# Editing a nanobody against a Chromobacterium DNA transposition protein

The nanobody covered a largely helical surface of a DNA transposition protein from Chromobacterium, where exposed hydrophobic side chains lay among charged and polar ones. All structures and binding outcomes described here were computed, and none was checked by experiment.

Target sequence: MTVANIAPALPETMRLVAELIGLPRTLQLVQALGGTTLPISKNQSKAGQLRFAALVEVIGEDAAASLTHHFGGDILYVPRCSQALRLARNQQLLSDFDQLLDQGLGANEAVSVLAIRFQLSDRMVWRVLKTPSQDLH

Starting nanobody: QVQLQESGGGLVQPGGSLRLSCAASGDVSSINSMGWYRQSPGKQRELVATINGNGRAFHVYSVKGRFTISRENAKNAWYLQMNSLKPEDTGVYYCHAQYLFFSASWGQGTQVTVSS

This is the structural model for those sequences.
């Protein structure tokens, strides 16, 4: 997955988060919490500790600790980032398709596997394979 | 991400059966789909079967009808039931966890040997 291709599709705040915790963890955060506000606790109260534990479940302990260190006491808006999420998914799907063909699967078999892996319809997988450089609906 | 541990491999005669298990620990909720791969000496790993969180499964043609992938949500465990085993099924079998935005996690593998 290439940071240069996906990072420009992220809003500035999420690019900063990606610098702190890495792009894969940032995409996890956006997928789970996009369109919400995220209070970043200093972990001094019981409620704050529970919020930290919930964040750990989304992005892991190290990433959660980094966000807490940098943003503790603030409220972080997490944008939806639908374009960045689709781009990242499609790039991984294309890479997986090539790997499955190299392993000897036929194209129809590979599409069935990808539909399962990415929880898409077979039709949507074919659409991604046929138009790899563009956003899809 | 997760840690994966396979079990259930062994030596079996042609026509026999084995049941492989894969136990996952760690960030199990991040798993988008699970799969089994196998690797014969001198060859690349090849997909055997995959299953997603909705229970939809795919089996490659060489094992279809003989192998069945399944999952047990309560135990964070996945299985590969292997029936009618053939010598060409011999190899190291790996459990594979696929995510949307990360490189996959792999188990250490379990040896399956089918010989008369």
């Amino acid at each position: 997955m290439t940071v240069a291709n996906i990072a420009p599709a992220l809003p500035e705040t999420m690019r900063l988060v990606a610098e702190l915790i890495g792009l894969p963890r940032t995409l996890q955060l956006v997928q789970a919490l996009g369109g919400t506000t995220l209070p970043i606790s200093k972990n001094q109260s019981k409620a704050g500790q529970l919020r930290f534990a919930a964040l750990v479940e989304v992005i892991g302990e190290d990433a959660a600790a980094s966000l807490t260190h940098h943003f503790g006491g603030d409220i972080l808006y997490v944008p939806r980032c639908s374009q960045a999420l689709r781009l990242a998914r499609n790039q991984q799907l294309l890479s997986d398709f090539d790997q499955l063909l190299d392993q000897g699967l036929g194209a129809n078999e590979a599409v069935s596997v990808l539909a399962i892996r990415f929880q898409l319809s077979d039709r949507m997988v074919w659409r991604v394979l046929k138009t790899p450089s563009q956003d899809l609906h | 991400q997760v840690q994966l541990q396979e079990s259930g491999g062994g030596l079996v005669q042609p026509g026999g059966s084995l049941r492989l298990s894969c136990a996952a620990s760690g960030d199990v909720s991040s798993i988008n789909s699970m799969g089994w791969y196998r690797q014969s000496p001198g060859k690349q790993r090849e997909l055997v079967a995959t299953i997603n969180g909705n229970g939809r499964a795919f089996h490659v043609y060489s094992v279809k009808g003989r192998f069945t992938i399944s999952r047990e949500n309560a135990k964070n465990a996945w299985y590969l039931q292997m029936n009618s085993l053939k010598p060409e099924d011999t190899g190291v079998y790996y459990c594979h966890a696929q995510y949307l935005f990360f490189s996959a996690s792999w188990g250490q593998g379990t040896q399956v040997t089918v010989s008369s």

Residues are numbered sequentially along each chain, not by an antibody scheme. Initially, the binder's CDR2 and nearby framework lay against the target between E109 and D122. CDR3 ran past target R117 and F118 to a patch that included P24, L27, L85 and A88. Each mutant was made from, and compared with, the best design so far, termed the incumbent.

## Q98W

Our model estimated that Q98W boosted binding. In CDR3, the glutamine had rested against target R117, whereas tryptophan also reached Q92 and F118 and formed a hydrogen bond with D96. The broad ring probably filled this site better, although contacts elsewhere also rearranged. The mutant became the incumbent.

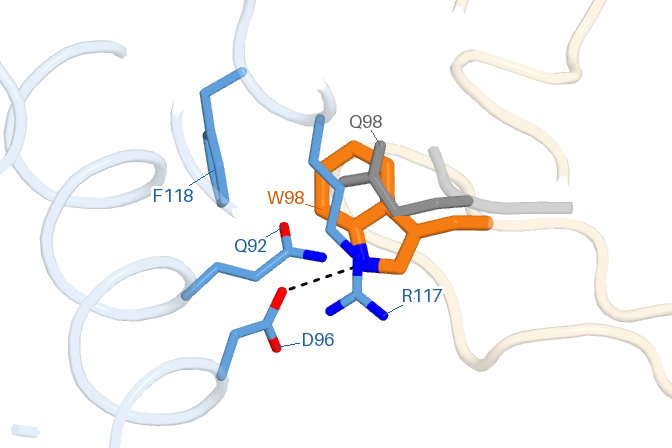
Q98W is shown with the old side chain in gray, the new one in orange, and target Q92, D96, R117 and F118 in blue. Only one of the repeated predictions is pictured each time, with dashes for its possible hydrogen bonds; the text goes by what most predictions agree on, which may be fewer bonds.

## F101L

In the F101L mutant, predicted binding was weaker than in the incumbent. This CDR3 phenylalanine had lain against target L27, L85 and A88, its backbone hydrogen-bonded to Q92. Leucine traded L27 and that bond for Q31 and R89, suggesting that hydrophobicity alone could not replace the ring.

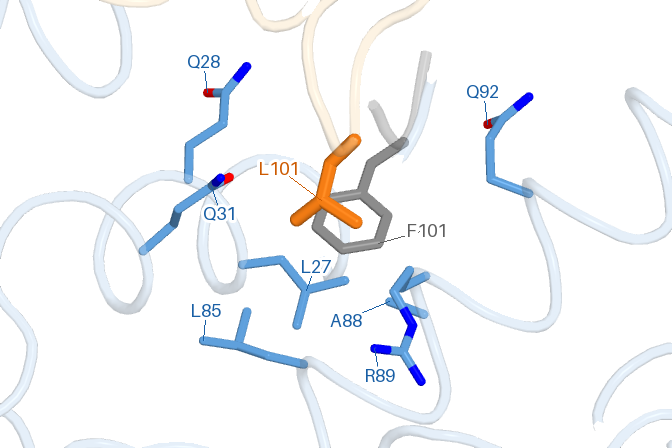
F101L is shown among target L27, Q31, L85, A88, R89 and Q92.

## F58P

With F58P, the binder was expected to bind less tightly. Proline at this CDR2 position kept target S112 and V113 but exchanged E109 for I116. Nearby, binder R56 lost its salt bridge to target D122 and its hydrogen bond to L120, so proline may have disturbed the surrounding segment.

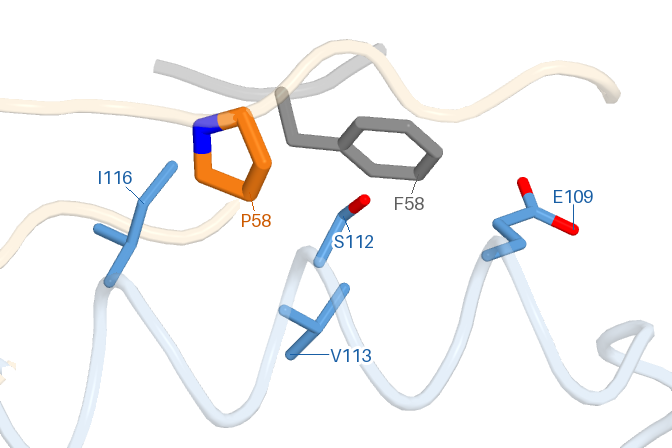
F58P is shown beside target E109, S112, V113 and I116.

## N52L

Our model estimated that N52L greatly diminished binding. The CDR2 asparagine had both touched target I116 and hydrogen-bonded to its backbone. Leucine contacted I116 and Q119, but its side chain cannot form hydrogen bonds, which probably contributed to the loss.

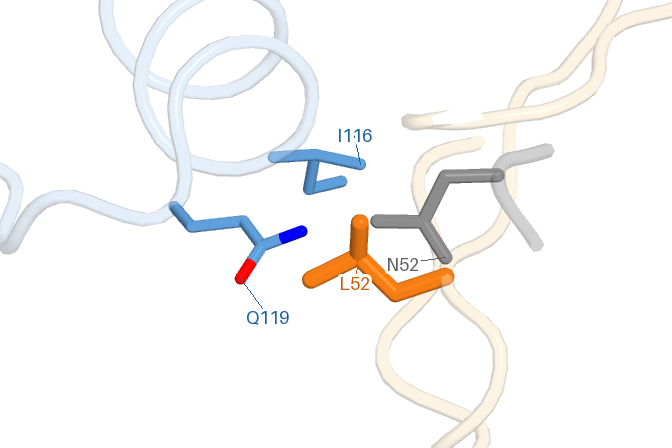
N52L is shown with target I116 and Q119.

## F102L

In the F102L mutant, the modelled association was stronger than in the incumbent. Both side chains met target P24, R25 and Q28 from CDR3, so the contacts did not explain the gain. The edit was carried forward with Q98W.

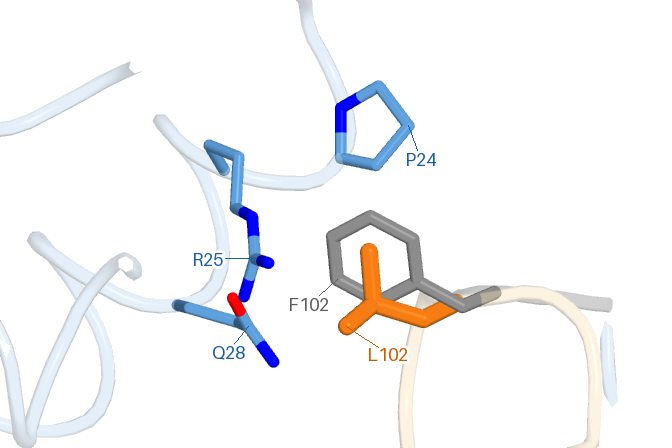
F102L is shown against target P24, R25 and Q28.

## S29F

With S29F, the binder was expected to bind about as tightly as before. In CDR1, serine had only grazed target E57, while phenylalanine settled against it. A nonpolar ring may gain little from a charged neighbour, and the incumbent stayed.

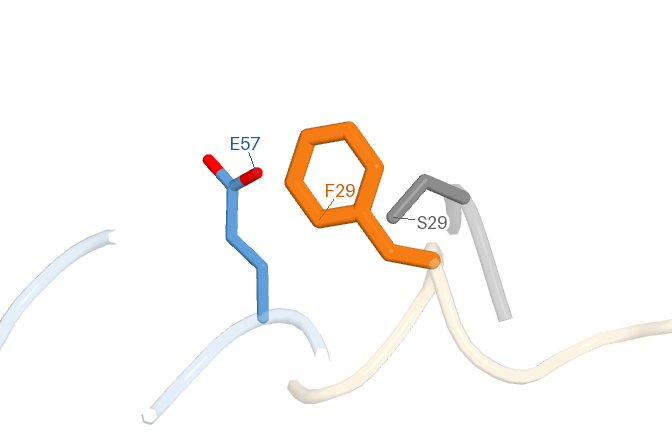
S29F is shown next to target E57.

## F101P

Our model estimated that F101P weakened binding. The pose shifted, and proline met target L27, Q31 and L85 while losing A88 and the backbone hydrogen bond to Q92. Its small ring and constrained backbone probably fitted the patch less well.

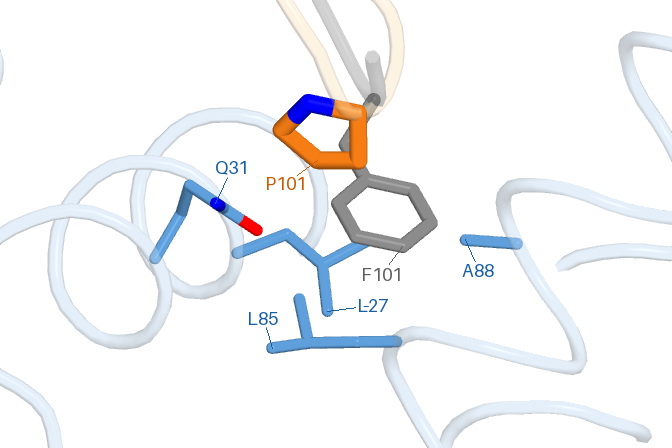
F101P is shown with target L27, Q31, L85 and A88, the old binder laid onto the new pose.

## T50I and F101N

In the mutant combining T50I and F101N, predicted binding was weaker. Isoleucine in CDR2 added target R117 to the existing V113 and I116 contacts. Asparagine at 101 left the hydrophobic patch and rested only on Q28. That retreat was a plausible cause, but neither edit was tested alone.

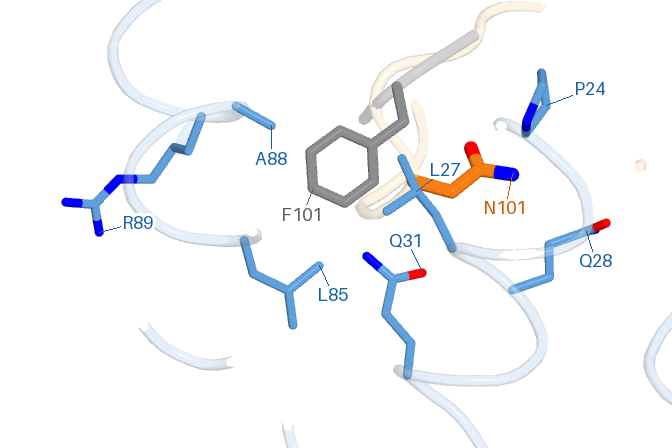
F101N is shown near target L27, Q28, L85 and A88.

## A57T

With A57T, the expected affinity was essentially unchanged. Alanine and threonine alike scarcely reached target I116 from CDR2, so the added hydroxyl and methyl groups apparently found little to engage. The edit was not kept.

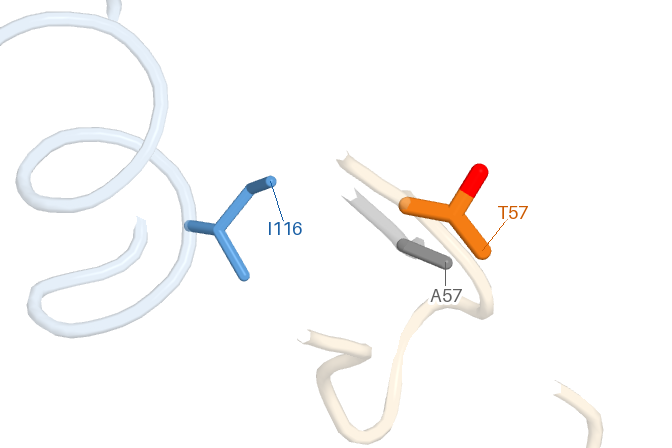
A57T is shown beside target I116.

## W98Q

Our model estimated that the reversion W98Q diminished binding. Glutamine retained target R117 but gave up Q92, F118 and the hydrogen bond to D96, supporting the inference that this site favored a broad ring.

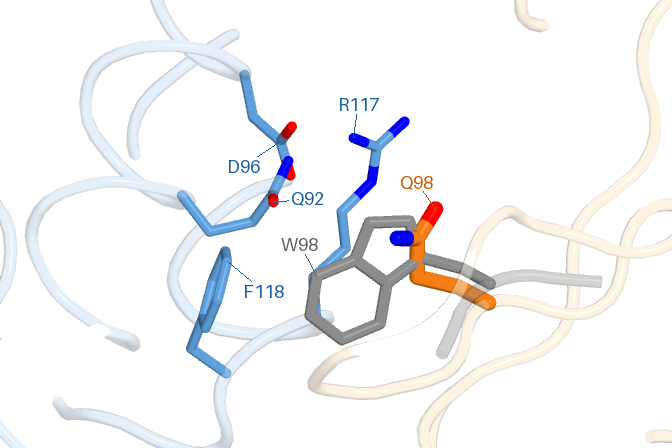
W98Q is shown with target Q92, D96, R117 and F118.

## L102V

In the L102V mutant, computed binding was about as strong as in the incumbent. The shorter valine held target P24 and Q28 but no longer reached R25, a contact that seemed dispensable. Leucine was retained.

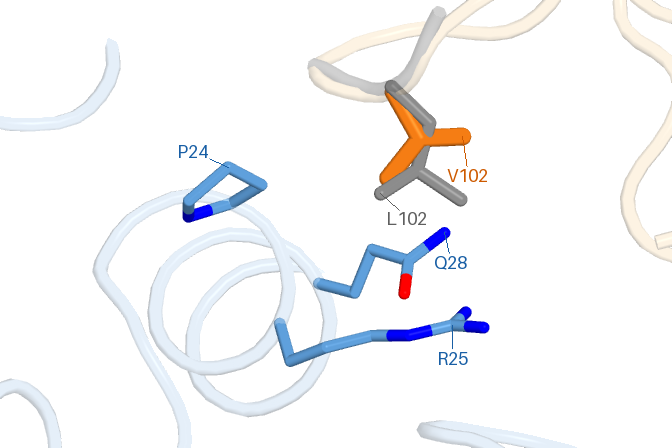
L102V is shown near target P24, R25 and Q28.

## S33N

With S33N, the binder was expected to hold less tightly. The CDR1 serine had only brushed target R117, whereas asparagine lay against it and hydrogen-bonded to its backbone. However, binder W98 lost its bond to target D96, binder L47 and T50 lost some packing, and binder D27 approached the like-charged target D62. These costs may have outweighed the new contacts.

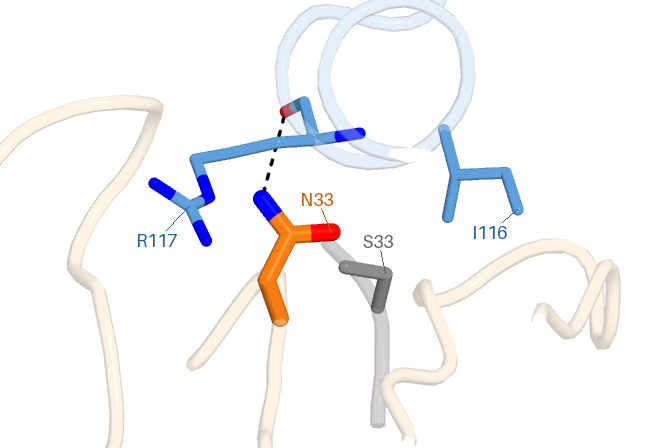
S33N is shown beside target I116 and R117.

## N52W and Y99H

Our model estimated that N52W and Y99H together reduced binding. Tryptophan spread over target I116, R117 and Q119 but lacked the hydrogen bond to the I116 backbone. In CDR3, histidine preserved tyrosine's backbone bond to target Q92. The loss at 52 echoed N52L, although the effects of the paired edits could not be separated.

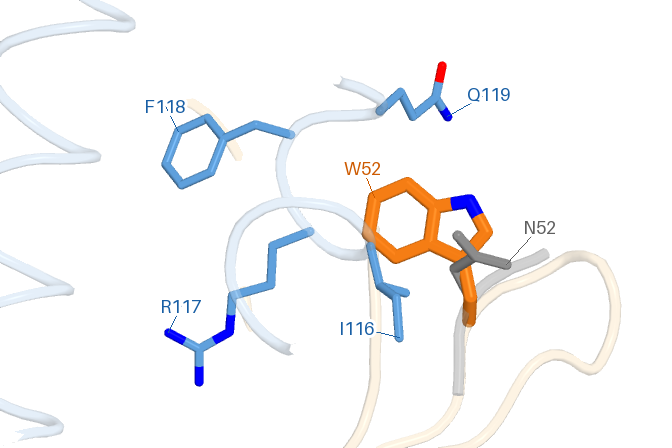
N52W is shown with target I116, R117, F118 and Q119.

## L102K

In the L102K mutant, predicted binding roughly matched that of the incumbent, which was retained. Lysine kept target Q28 but lost P24 and R25. New contacts from binder F101 to target Q28 and Q31 may have compensated.

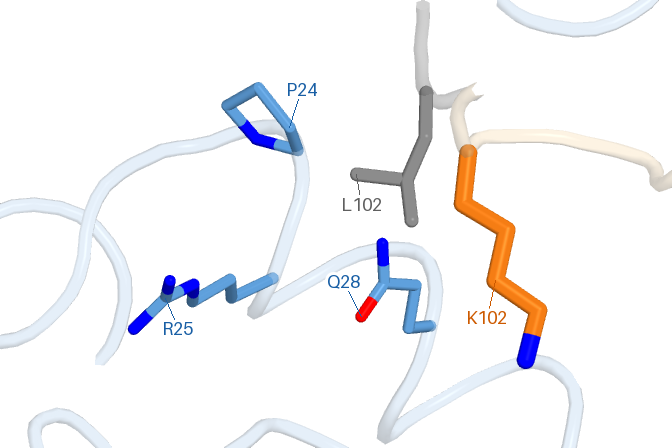
L102K is shown alongside target P24, R25 and Q28.

## A57T and W98F

With A57T and W98F, the binder was expected to bind about as tightly. Threonine again only skimmed target I116. Phenylalanine covered Q92, R117 and F118 as tryptophan had, without bonding to D96, suggesting that the ring mattered more than that bond. Neither edit was kept.

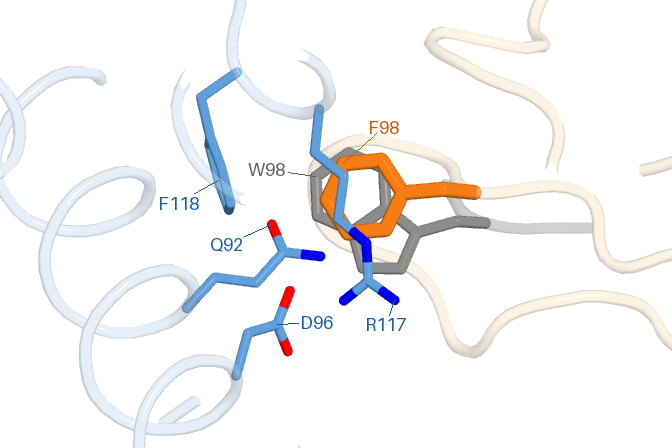
W98F is shown among target Q92, D96, R117 and F118.

## F101E and L102G

Our model estimated that F101E with L102G sharply diminished binding. Glutamate lost target L27, L85 and A88, and glycine lost P24, R25 and Q28, leaving both with only glancing contacts. The backbone bonds from binder positions 99 and 101 to target Q92 also disappeared. Introducing a charge beside a hydrophobic patch while removing the next side chain probably loosened this part of CDR3.

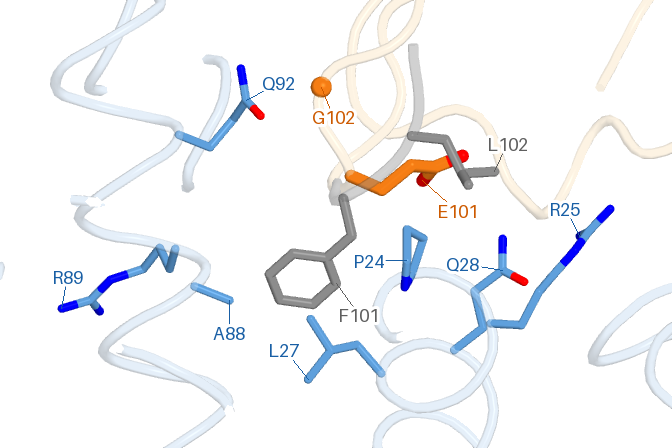
F101E and L102G are shown with target P24, R25, L27, Q28, A88 and Q92.

## S29F and Y99R

In the mutant carrying S29F and Y99R, modelled binding was stronger, and it became the incumbent. Phenylalanine again leaned on target E57. Arginine kept the backbone bond to target Q92 but lay near the like-charged R25, so the contacts offered no clear explanation. Since S29F alone had been neutral, Y99R appeared to contribute, either independently or in combination with it.

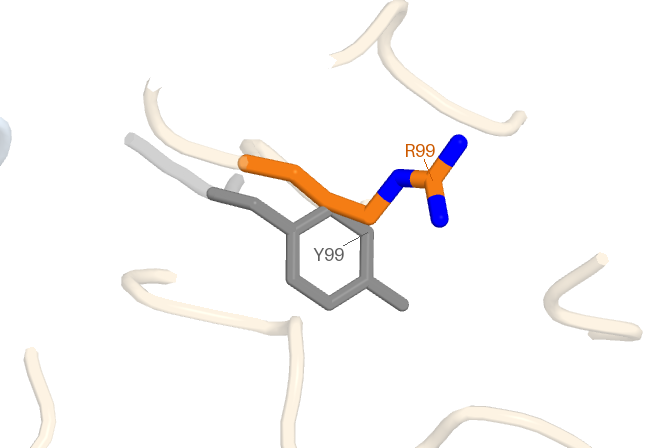
Y99R is shown with no target residue close enough to be drawn.

## W98F

With W98F alone, the expected affinity stayed about the same. Phenylalanine kept target R117 and F118, gained Q92 and lost the hydrogen bond to D96, again pointing to aromatic packing as the main contribution. Tryptophan was retained.

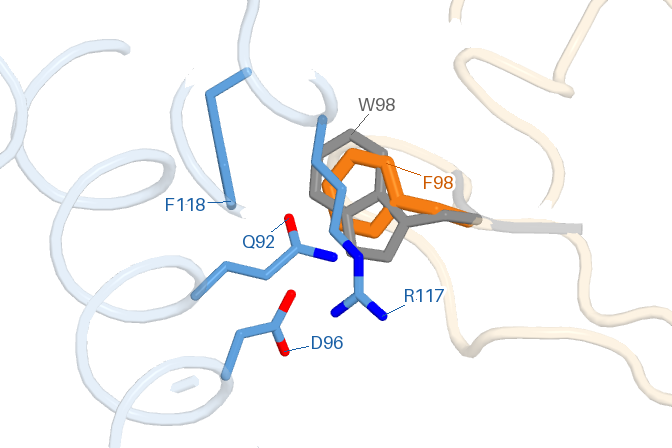
W98F is shown beside target Q92, D96, R117 and F118.

## The best design and the preferences of the target

The best design carried S29F, Q98W, Y99R and F102L. It was predicted to bind far better than the starting nanobody, with a confidently modelled interface.

Final sequence: QVQLQESGGGLVQPGGSLRLSCAASGDVFSINSMGWYRQSPGKQRELVATINGNGRAFHVYSVKGRFTISRENAKNAWYLQMNSLKPEDTGVYYCHAWRLFLSASWGQGTQVTVSS

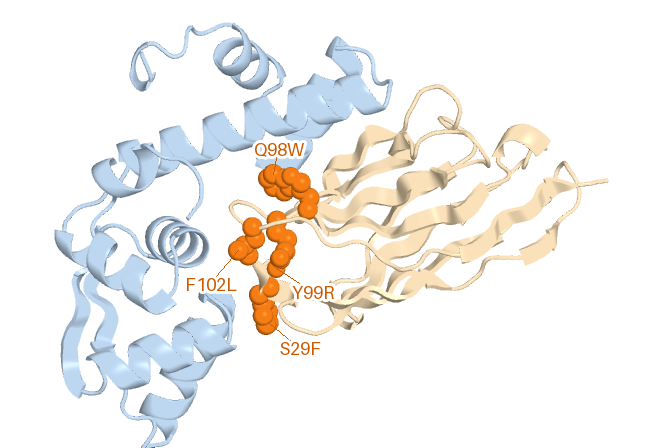
The whole final complex is shown with the target in pale blue, the binder in pale orange and the side chains changed from the start as orange spheres.

The predictions favored aromatic anchors in CDR3: tryptophan or phenylalanine at 98 against target R117 and F118, and phenylalanine at 101 on target L27, L85 and A88. Binder position 102 was more permissive, with leucine preferred to phenylalanine and roughly matched by valine or lysine. Arginine at 99 was favored alongside phenylalanine at 29, for unclear reasons.

In CDR2, the predictions favored keeping asparagine at 52, bonded to the backbone of target I116, and phenylalanine at 58, lying across target E109, S112 and V113. Binder R56 and the framework residues Y37, Q44 and L47 also contacted the target but were never varied.

The edits to avoid, on this computed evidence, were proline at 58 or 101, smaller or polar replacements for F101, glutamine at 98 and hydrophobic replacements for N52. Asparagine at 33 was also disfavored despite its new hydrogen bond, a reminder to judge each added contact together with what changes around it.